Interviewer: What is the target?

Designer: It is GroES from an uncultured virus, a co-chaperonin of the family that caps the GroEL folding chamber. The sequence may cover just one domain.

Interviewer: The target sequence is: MENIPITPLADRVLIQPIEAEESTYGNIVVPDMGKDRPDFGNVLAVGPGRYDNNGNLVPMRVEVGQKVIMPKYGANTVEIEGEEYVLASESEILGVVNQ

The starting binder, a nanobody, is: EVQLVESGGGLVQAGGSLRLSCAASGSVTGVVAMGWYRQAPGKQRVVVASITSRGIIRYSNSVKGRFTISRDNAKNTVYLQMNSLKPEDTAVYYCWLLLFRRGKYWGQGTQVTVSS

Backbone model:
Amino acid sequence: MENIPITPLADRVLIQPIEAEESTYGNIVVPDMGKDRPDFGNVLAVGPGRYDNNGNLVPMRVEVGQKVIMPKYGANTVEIEGEEYVLASESEILGVVNQ
Amino acid sequence: EVQLVESGGGLVQAGGSLRLSCAASGSVTGVVAMGWYRQAPGKQRVVVASITSRGIIRYSNSVKGRFTISRDNAKNTVYLQMNSLKPEDTAVYYCWLLLFRRGKYWGQGTQVTVSS
Repeated sequence: MENIPITPLADRVLIQPIEAEESTYGNIVVPDMGKDRPDFGNVLAVGPGRYDNNGNLVPMRVEVGQKVIMPKYGANTVEIEGEEYVLASESEILGVVNQ
Repeated sequence: EVQLVESGGGLVQAGGSLRLSCAASGSVTGVVAMGWYRQAPGKQRVVVASITSRGIIRYSNSVKGRFTISRDNAKNTVYLQMNSLKPEDTAVYYCWLLLFRRGKYWGQGTQVTVSS
């Protein structure tokens, strides 16, 4: 069952964008300013978290399987088997879509 | 077509234990992760636990130390062992499955009721 070639480090999150036809806007309206990047994505992997100034691990609040609102710009992309995915820090994720 | 079937729910006294099972059937290829959400009456569906295809396990803070998620890859089945149950754990428990490039699938839910 090899599915994810990338393990996010620190507070990073690997996200699979949901294509616009599959996107749900529910009670949340997110402007679509770029036609190439969908507003939403599924979290495929999360890092262990980042360490604070005291050396304590700050745990991730985003979890695998959640649907998130992706940043419009600035987050890195990676290609996995011909498809683009987003690799973003947790702070760059705009929100988690409640189901 | 992918189907998820939960089982193992029921009524249990506080302090007791239950084991939930969720079997995935159909064209189950490209498994990224499986896990459990729960929905208490009048509340949003929230994450309980997840296990990735590479064995990385995460729990919500409210269940750490009491619940254990595990997986049988040969049967495409995920389990949730729930110990030291509390009335606050009363909810419908939903199994979910995330498939690479195919999105997320949900089971029908199984009721867990913890009486005081």

Where do they meet?

Designer: Numbering runs sequentially along each chain, with no antibody scheme. The site takes in the target's N-terminal segment, strand residues N42, L44, E83 and Y85, the stretch from E63 to Q66, and the C-terminal tail. All three CDRs and part of the framework reach it. Every structure and every verdict on binding here is computed, not measured.

Interviewer: Each round changes the incumbent, the best design so far. What does V32L do?

Designer: The modelled interaction gets weaker. V32, in CDR1, rests against the target's I4 and L44, and with leucine no reliable pose emerges. Both side chains are hydrophobic, so the extra length or different branching may be the trouble.

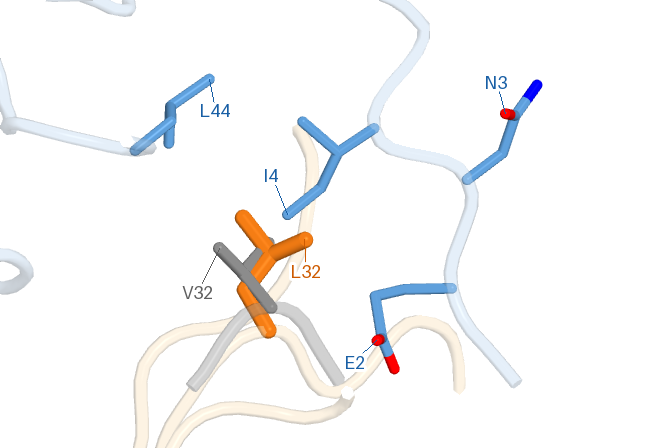
V32L near the target's E2, N3, I4 and L44, with the old side chain gray, the new one orange and target residues blue. Here and below, any dashes link polar atoms that lie close in one sampled model; the text counts only contacts that most of the models share.

Interviewer: And S50Q, in CDR2?

Designer: It is inferior by the score. Serine only grazes the target's V64, and the glutamine variant cannot be placed with confidence. There may be too little room for a long polar side chain.

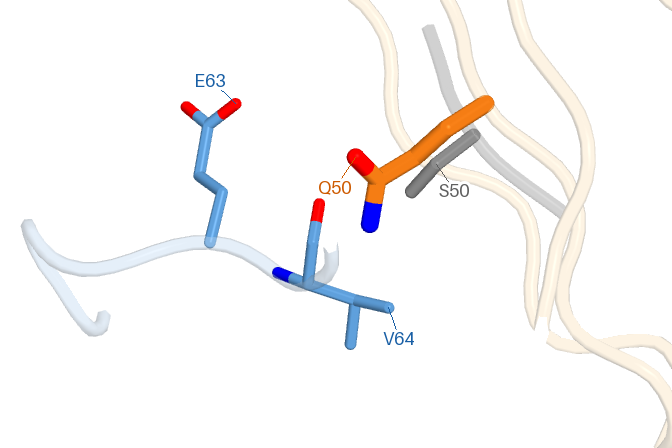
S50Q beside the target's E63 and V64.

Interviewer: What about F100E, in CDR3?

Designer: That is predicted to weaken binding. Phenylalanine lies against the target's L44 and Y85, whereas glutamate leaves the pose uncertain. A charge plausibly suits those largely nonpolar neighbours poorly.

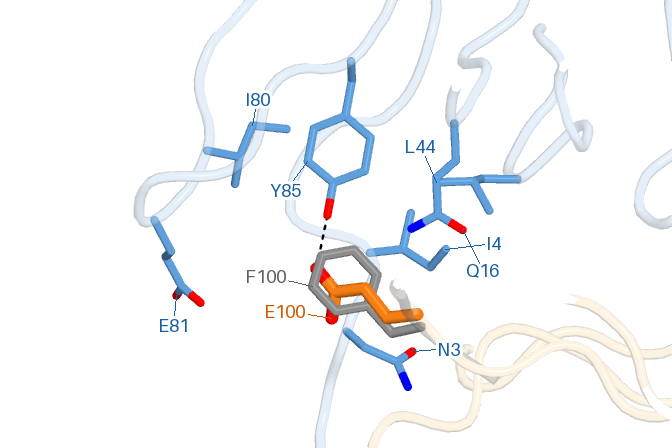
F100E with target residues including L44 and Y85.

Interviewer: How does R54F fare?

Designer: The modelled interaction weakens. This CDR2 arginine hydrogen-bonds to the target's T7, which a phenyl ring cannot do. No dependable pose results, so I cannot separate the missing bond from the ring's bulk.

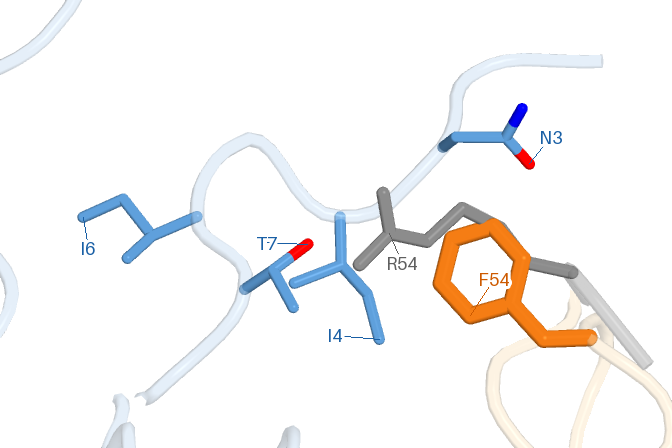
R54F near the target's N3, I4, I6 and T7.

Interviewer: L98I only swaps one isomer for another. What happens?

Designer: It comes out inferior by the score. L98, in CDR3, leans on the target's N42, and isoleucine gives no convincing complex. Branching closer to the backbone may spoil the fit.

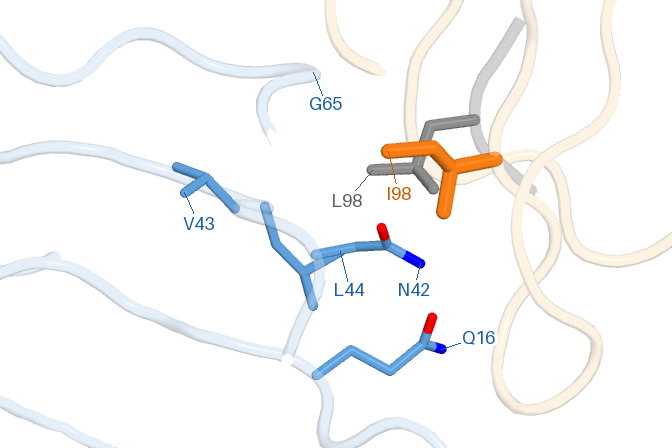
L98I with target residues including N42, V43 and L44.

Interviewer: What does F100L give?

Designer: A stronger modelled interaction, so it becomes the incumbent. Leucine keeps the contact with the target's L44 and exchanges Y85 for N3. Set beside the glutamate result, this suggests that the position favors a nonpolar group but needs no ring.

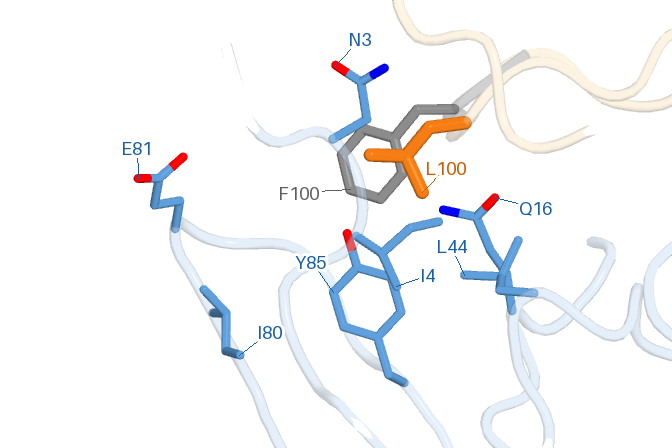
F100L with target residues including N3, L44 and Y85.

Interviewer: And M34V, in CDR1?

Designer: It is predicted to weaken binding. Neither side chain touches the target consistently, so the effect looks indirect. The binder's V31, S53 and L100 pick up the target's E2, but L100 loses N3 and L44, and the binder's R101 loses Q16.

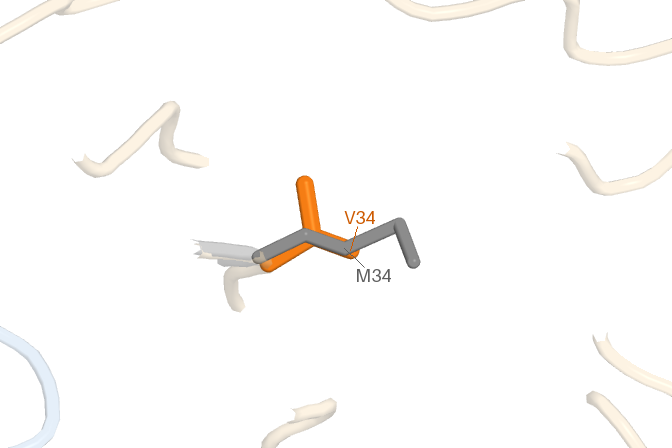
M34V, with no target residue near enough to draw.

Interviewer: What comes of T52F, in CDR2?

Designer: The modelled interaction gets far weaker. Threonine sits against the target's V64, and phenylalanine yields no trustworthy pose. The ring is probably too large for the space.

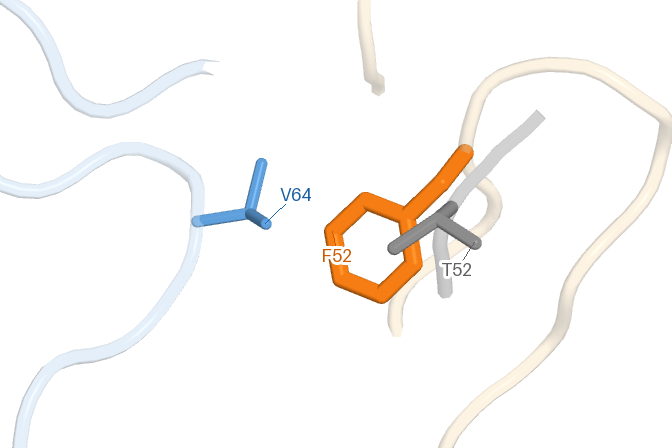
T52F beside the target's V64.

Interviewer: What about R54P?

Designer: By the score it is about level, and the incumbent stays. Proline gives up the hydrogen bond to the target's T7 and makes no lasting contact. The binder's S53 gains a hydrogen bond to the backbone of E2, while L100 leaves N3. The T7 bond thus seems dispensable or replaceable, and its loss alone is unlikely to explain R54F.

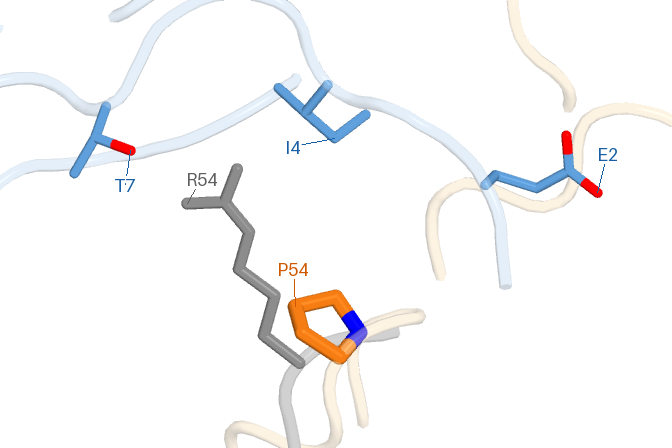
R54P near the target's E2, I4 and T7.

Interviewer: And T52D?

Designer: It is predicted to strengthen binding and is carried forward. Aspartate touches the target's V64 just as threonine does, so that contact does not explain the gain. The differences lie elsewhere: the binder's V31 forms a backbone-to-backbone hydrogen bond with E2, V32 meets E2, and M34 meets M1. Meanwhile L100 loses N3 and L44, and R101 loses a contact with Q16. I infer that a short polar residue here helps CDR1 settle against the target's N-terminus.

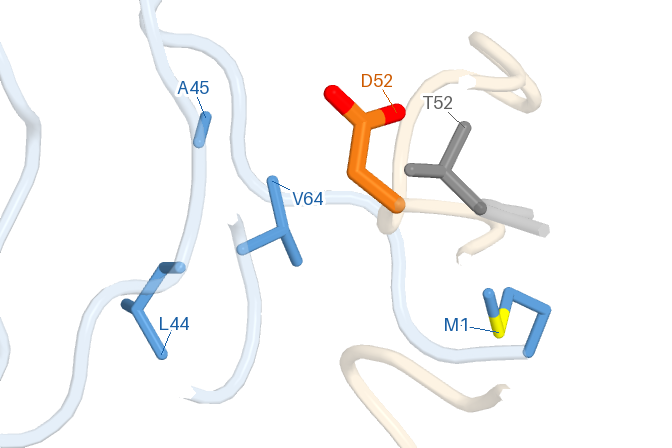
T52D with the target's M1, L44, A45 and V64.

Interviewer: How does D52I compare?

Designer: It is inferior by the score. Isoleucine still reaches the target's V64, and the binder's L100 gains E2. However, V32 lets go of E2, M34 of M1, and S50 of V64. Matching a hydrophobic neighbour apparently matters less than preserving the surrounding fit.

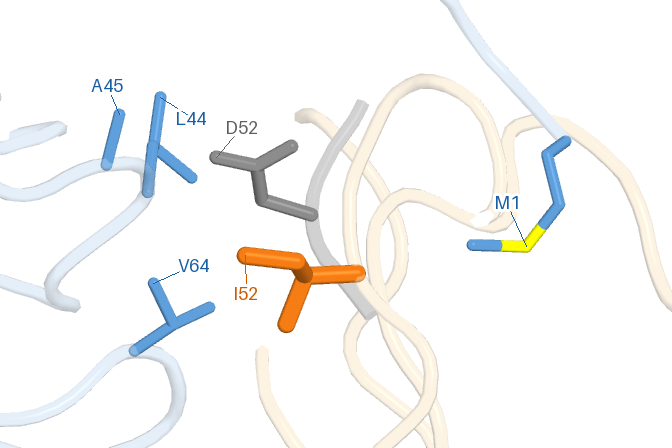
D52I with the target's M1, L44, A45 and V64.

Interviewer: And D52Y?

Designer: Predicted binding weakens greatly. Where aspartate fits against the target's V64, tyrosine leaves no credible pose. Both aromatics at this position fare very poorly, which points to a size limit.

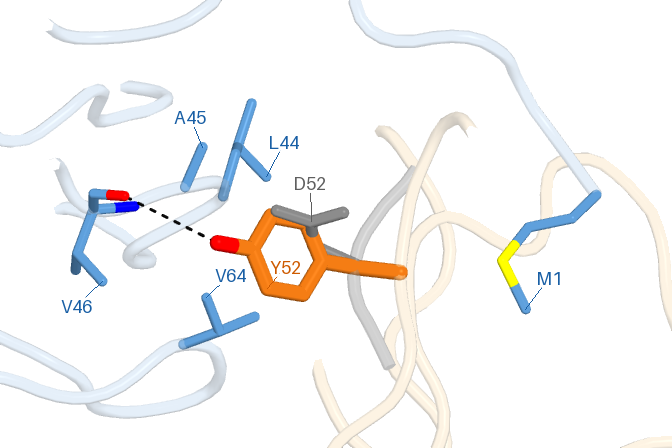
D52Y with target residues including M1, L44 and V64.

Interviewer: What does L100I do?

Designer: The modelled interaction is essentially unchanged, so leucine stays. In the incumbent it touches the target's Q16, and isoleucine adds E2 and L44. The binder's S53 also gains M1 and a hydrogen bond to the E2 backbone, but M34 loses M1, and S50 and W96 lose V64. Gains and losses may simply cancel.

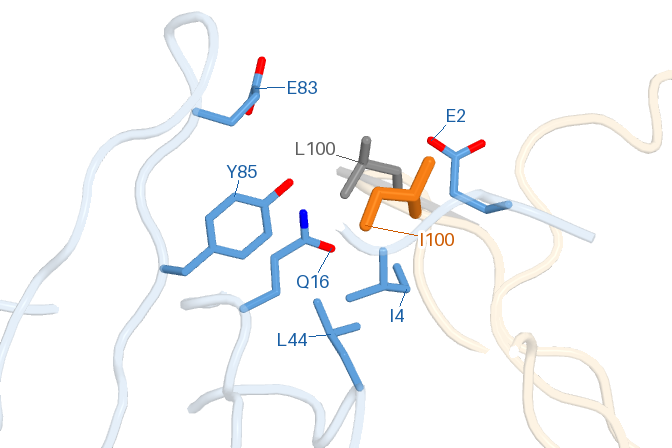
L100I with target residues including E2, Q16 and L44.

Interviewer: What about K104H, in CDR3?

Designer: That weakens the modelled interaction. Lysine lies against the target's G65 and hydrogen-bonds to both its backbone and Q99. Histidine keeps only the backbone bond, perhaps because it is shorter and stiffer. Elsewhere the binder's S53 gains M1 and E2, and R58 gains E63, while V32, V47 and S50 each lose a contact.

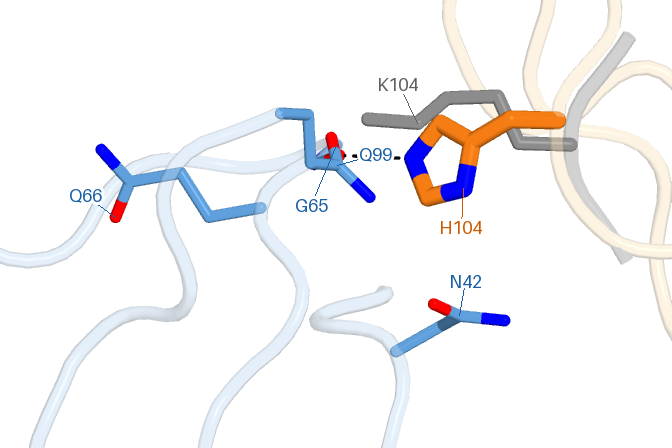
K104H with the target's N42, G65, Q66 and Q99.

Interviewer: And A33N, in CDR1?

Designer: It is far inferior by the score. Alanine just brushes the target's M1 and V64, and the asparagine variant has no well-defined pose. Such light contact may mark a tight space with no room for a polar amide.

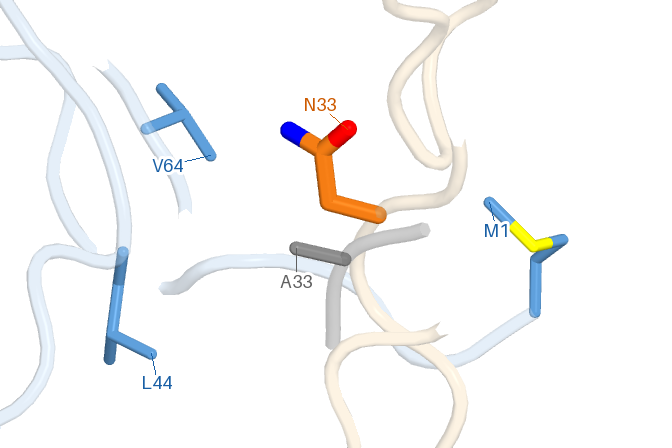
A33N near the target's M1, L44 and V64.

Interviewer: How does R101K fare?

Designer: Predicted binding hardly moves, and arginine stays. At this CDR3 position, both residues rest against the target's E83 and form a salt bridge with it, although the lysine variant lacks a backbone hydrogen bond to Q16. The shared positive charge seems to be what counts.

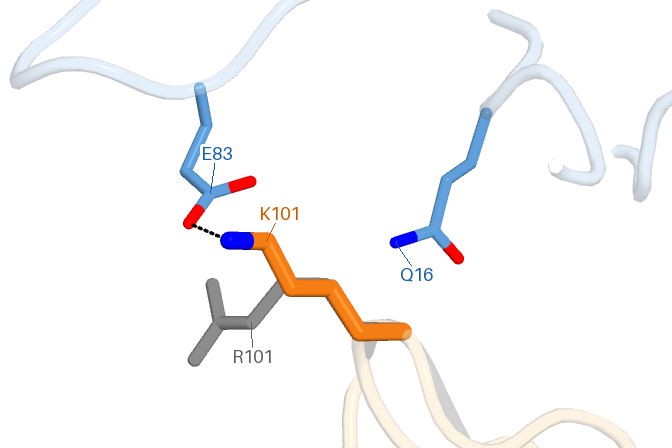
R101K with the target's Q16 and E83.

Interviewer: What does S53Y give, in CDR2?

Designer: The modelled interaction gets stronger, making this the incumbent. Serine touches only the target's I4. Tyrosine spreads across I4, L14, L44 and A45 and hydrogen-bonds to the backbone of I6. The binder's R54 also gains a hydrogen bond to the V46 backbone, and L100 meets E2 and E83. The likely advantage is a ring that covers a hydrophobic patch while offering a hydroxyl to its polar edge.

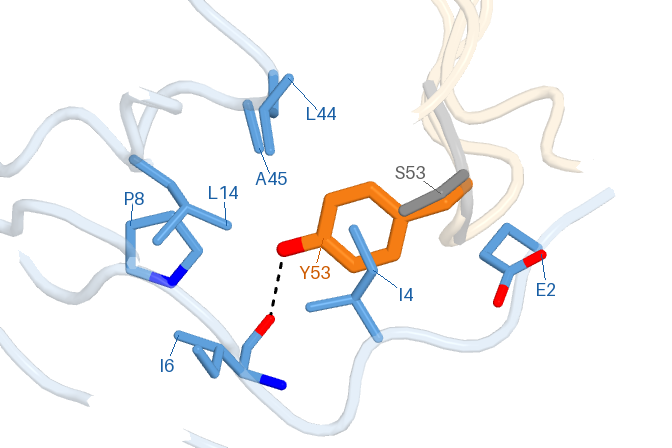
S53Y with target residues including I4, I6, L14, L44 and A45.

Interviewer: And Y53W?

Designer: It is predicted to weaken binding. Tryptophan covers the same patch and also reaches the target's E2 and N3. But its hydrogen bond goes to the backbone of I4 instead of I6, and the binder's R54 loses its bond to V46. The larger ring may displace the loop, so touching more residues need not help.

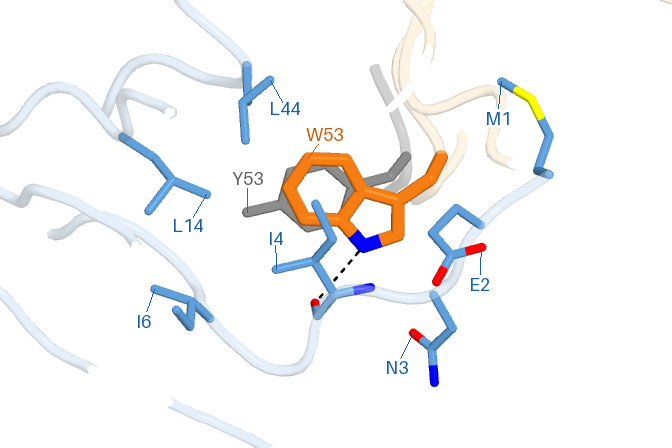
Y53W with target residues including I4, I6, L14 and L44.

Interviewer: What does M34V do on this incumbent?

Designer: It is about even by the score, so methionine stays. Both side chains now touch the target's M1. The same substitution is unfavorable in round seven, before T52D and S53Y, so its effect evidently depends on the rest of the design.

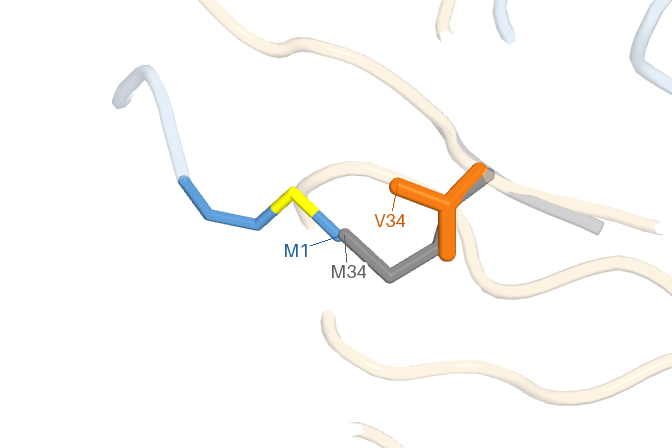
M34V beside the target's M1.

Interviewer: Which design is best overall?

Designer: The one carrying T52D+S53Y+F100L. It is far superior to the start by the score, though its predicted interface is only moderately confident.

Its sequence is: EVQLVESGGGLVQAGGSLRLSCAASGSVTGVVAMGWYRQAPGKQRVVVASIDYRGIIRYSNSVKGRFTISRDNAKNTVYLQMNSLKPEDTAVYYCWLLLLRRGKYWGQGTQVTVSS

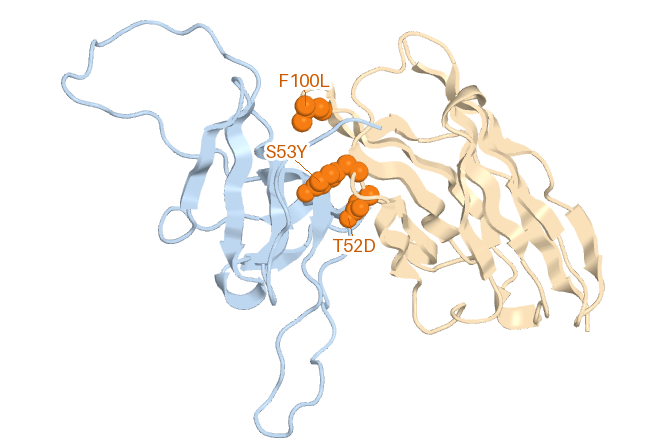
The final complex, with the target pale blue, the binder pale orange and side chains that differ from the start as orange spheres.

Interviewer: What does this target want from a binder?

Designer: The predictions favor tyrosine at binder position 53, covering the target's I4, L14, L44 and A45, next to a short polar aspartate at 52, against V64. In CDR1 they favor a backbone hydrogen bond from V31 to the target's E2, a compact valine at 32 and a small alanine at 33.

In CDR3 they favor leucine at 98 against the target's N42 and L44, leucine or isoleucine at 100, arginine or lysine at 101 facing E83, and lysine at 104 reaching G65. The binder's W96 on V64 and G65, Q44 on N98, and R58 in a salt bridge with E63 also contribute contacts, though no round tests them.

The predictions disfavor enlarging binder residues 32, 33 or 50, and putting isoleucine at 52 or 98, phenylalanine at 54, glutamate at 100 or histidine at 104. Above all, they argue against aromatics at 52 and asparagine at 33. Added bulk pays off at 53, and even there tyrosine is preferred to tryptophan.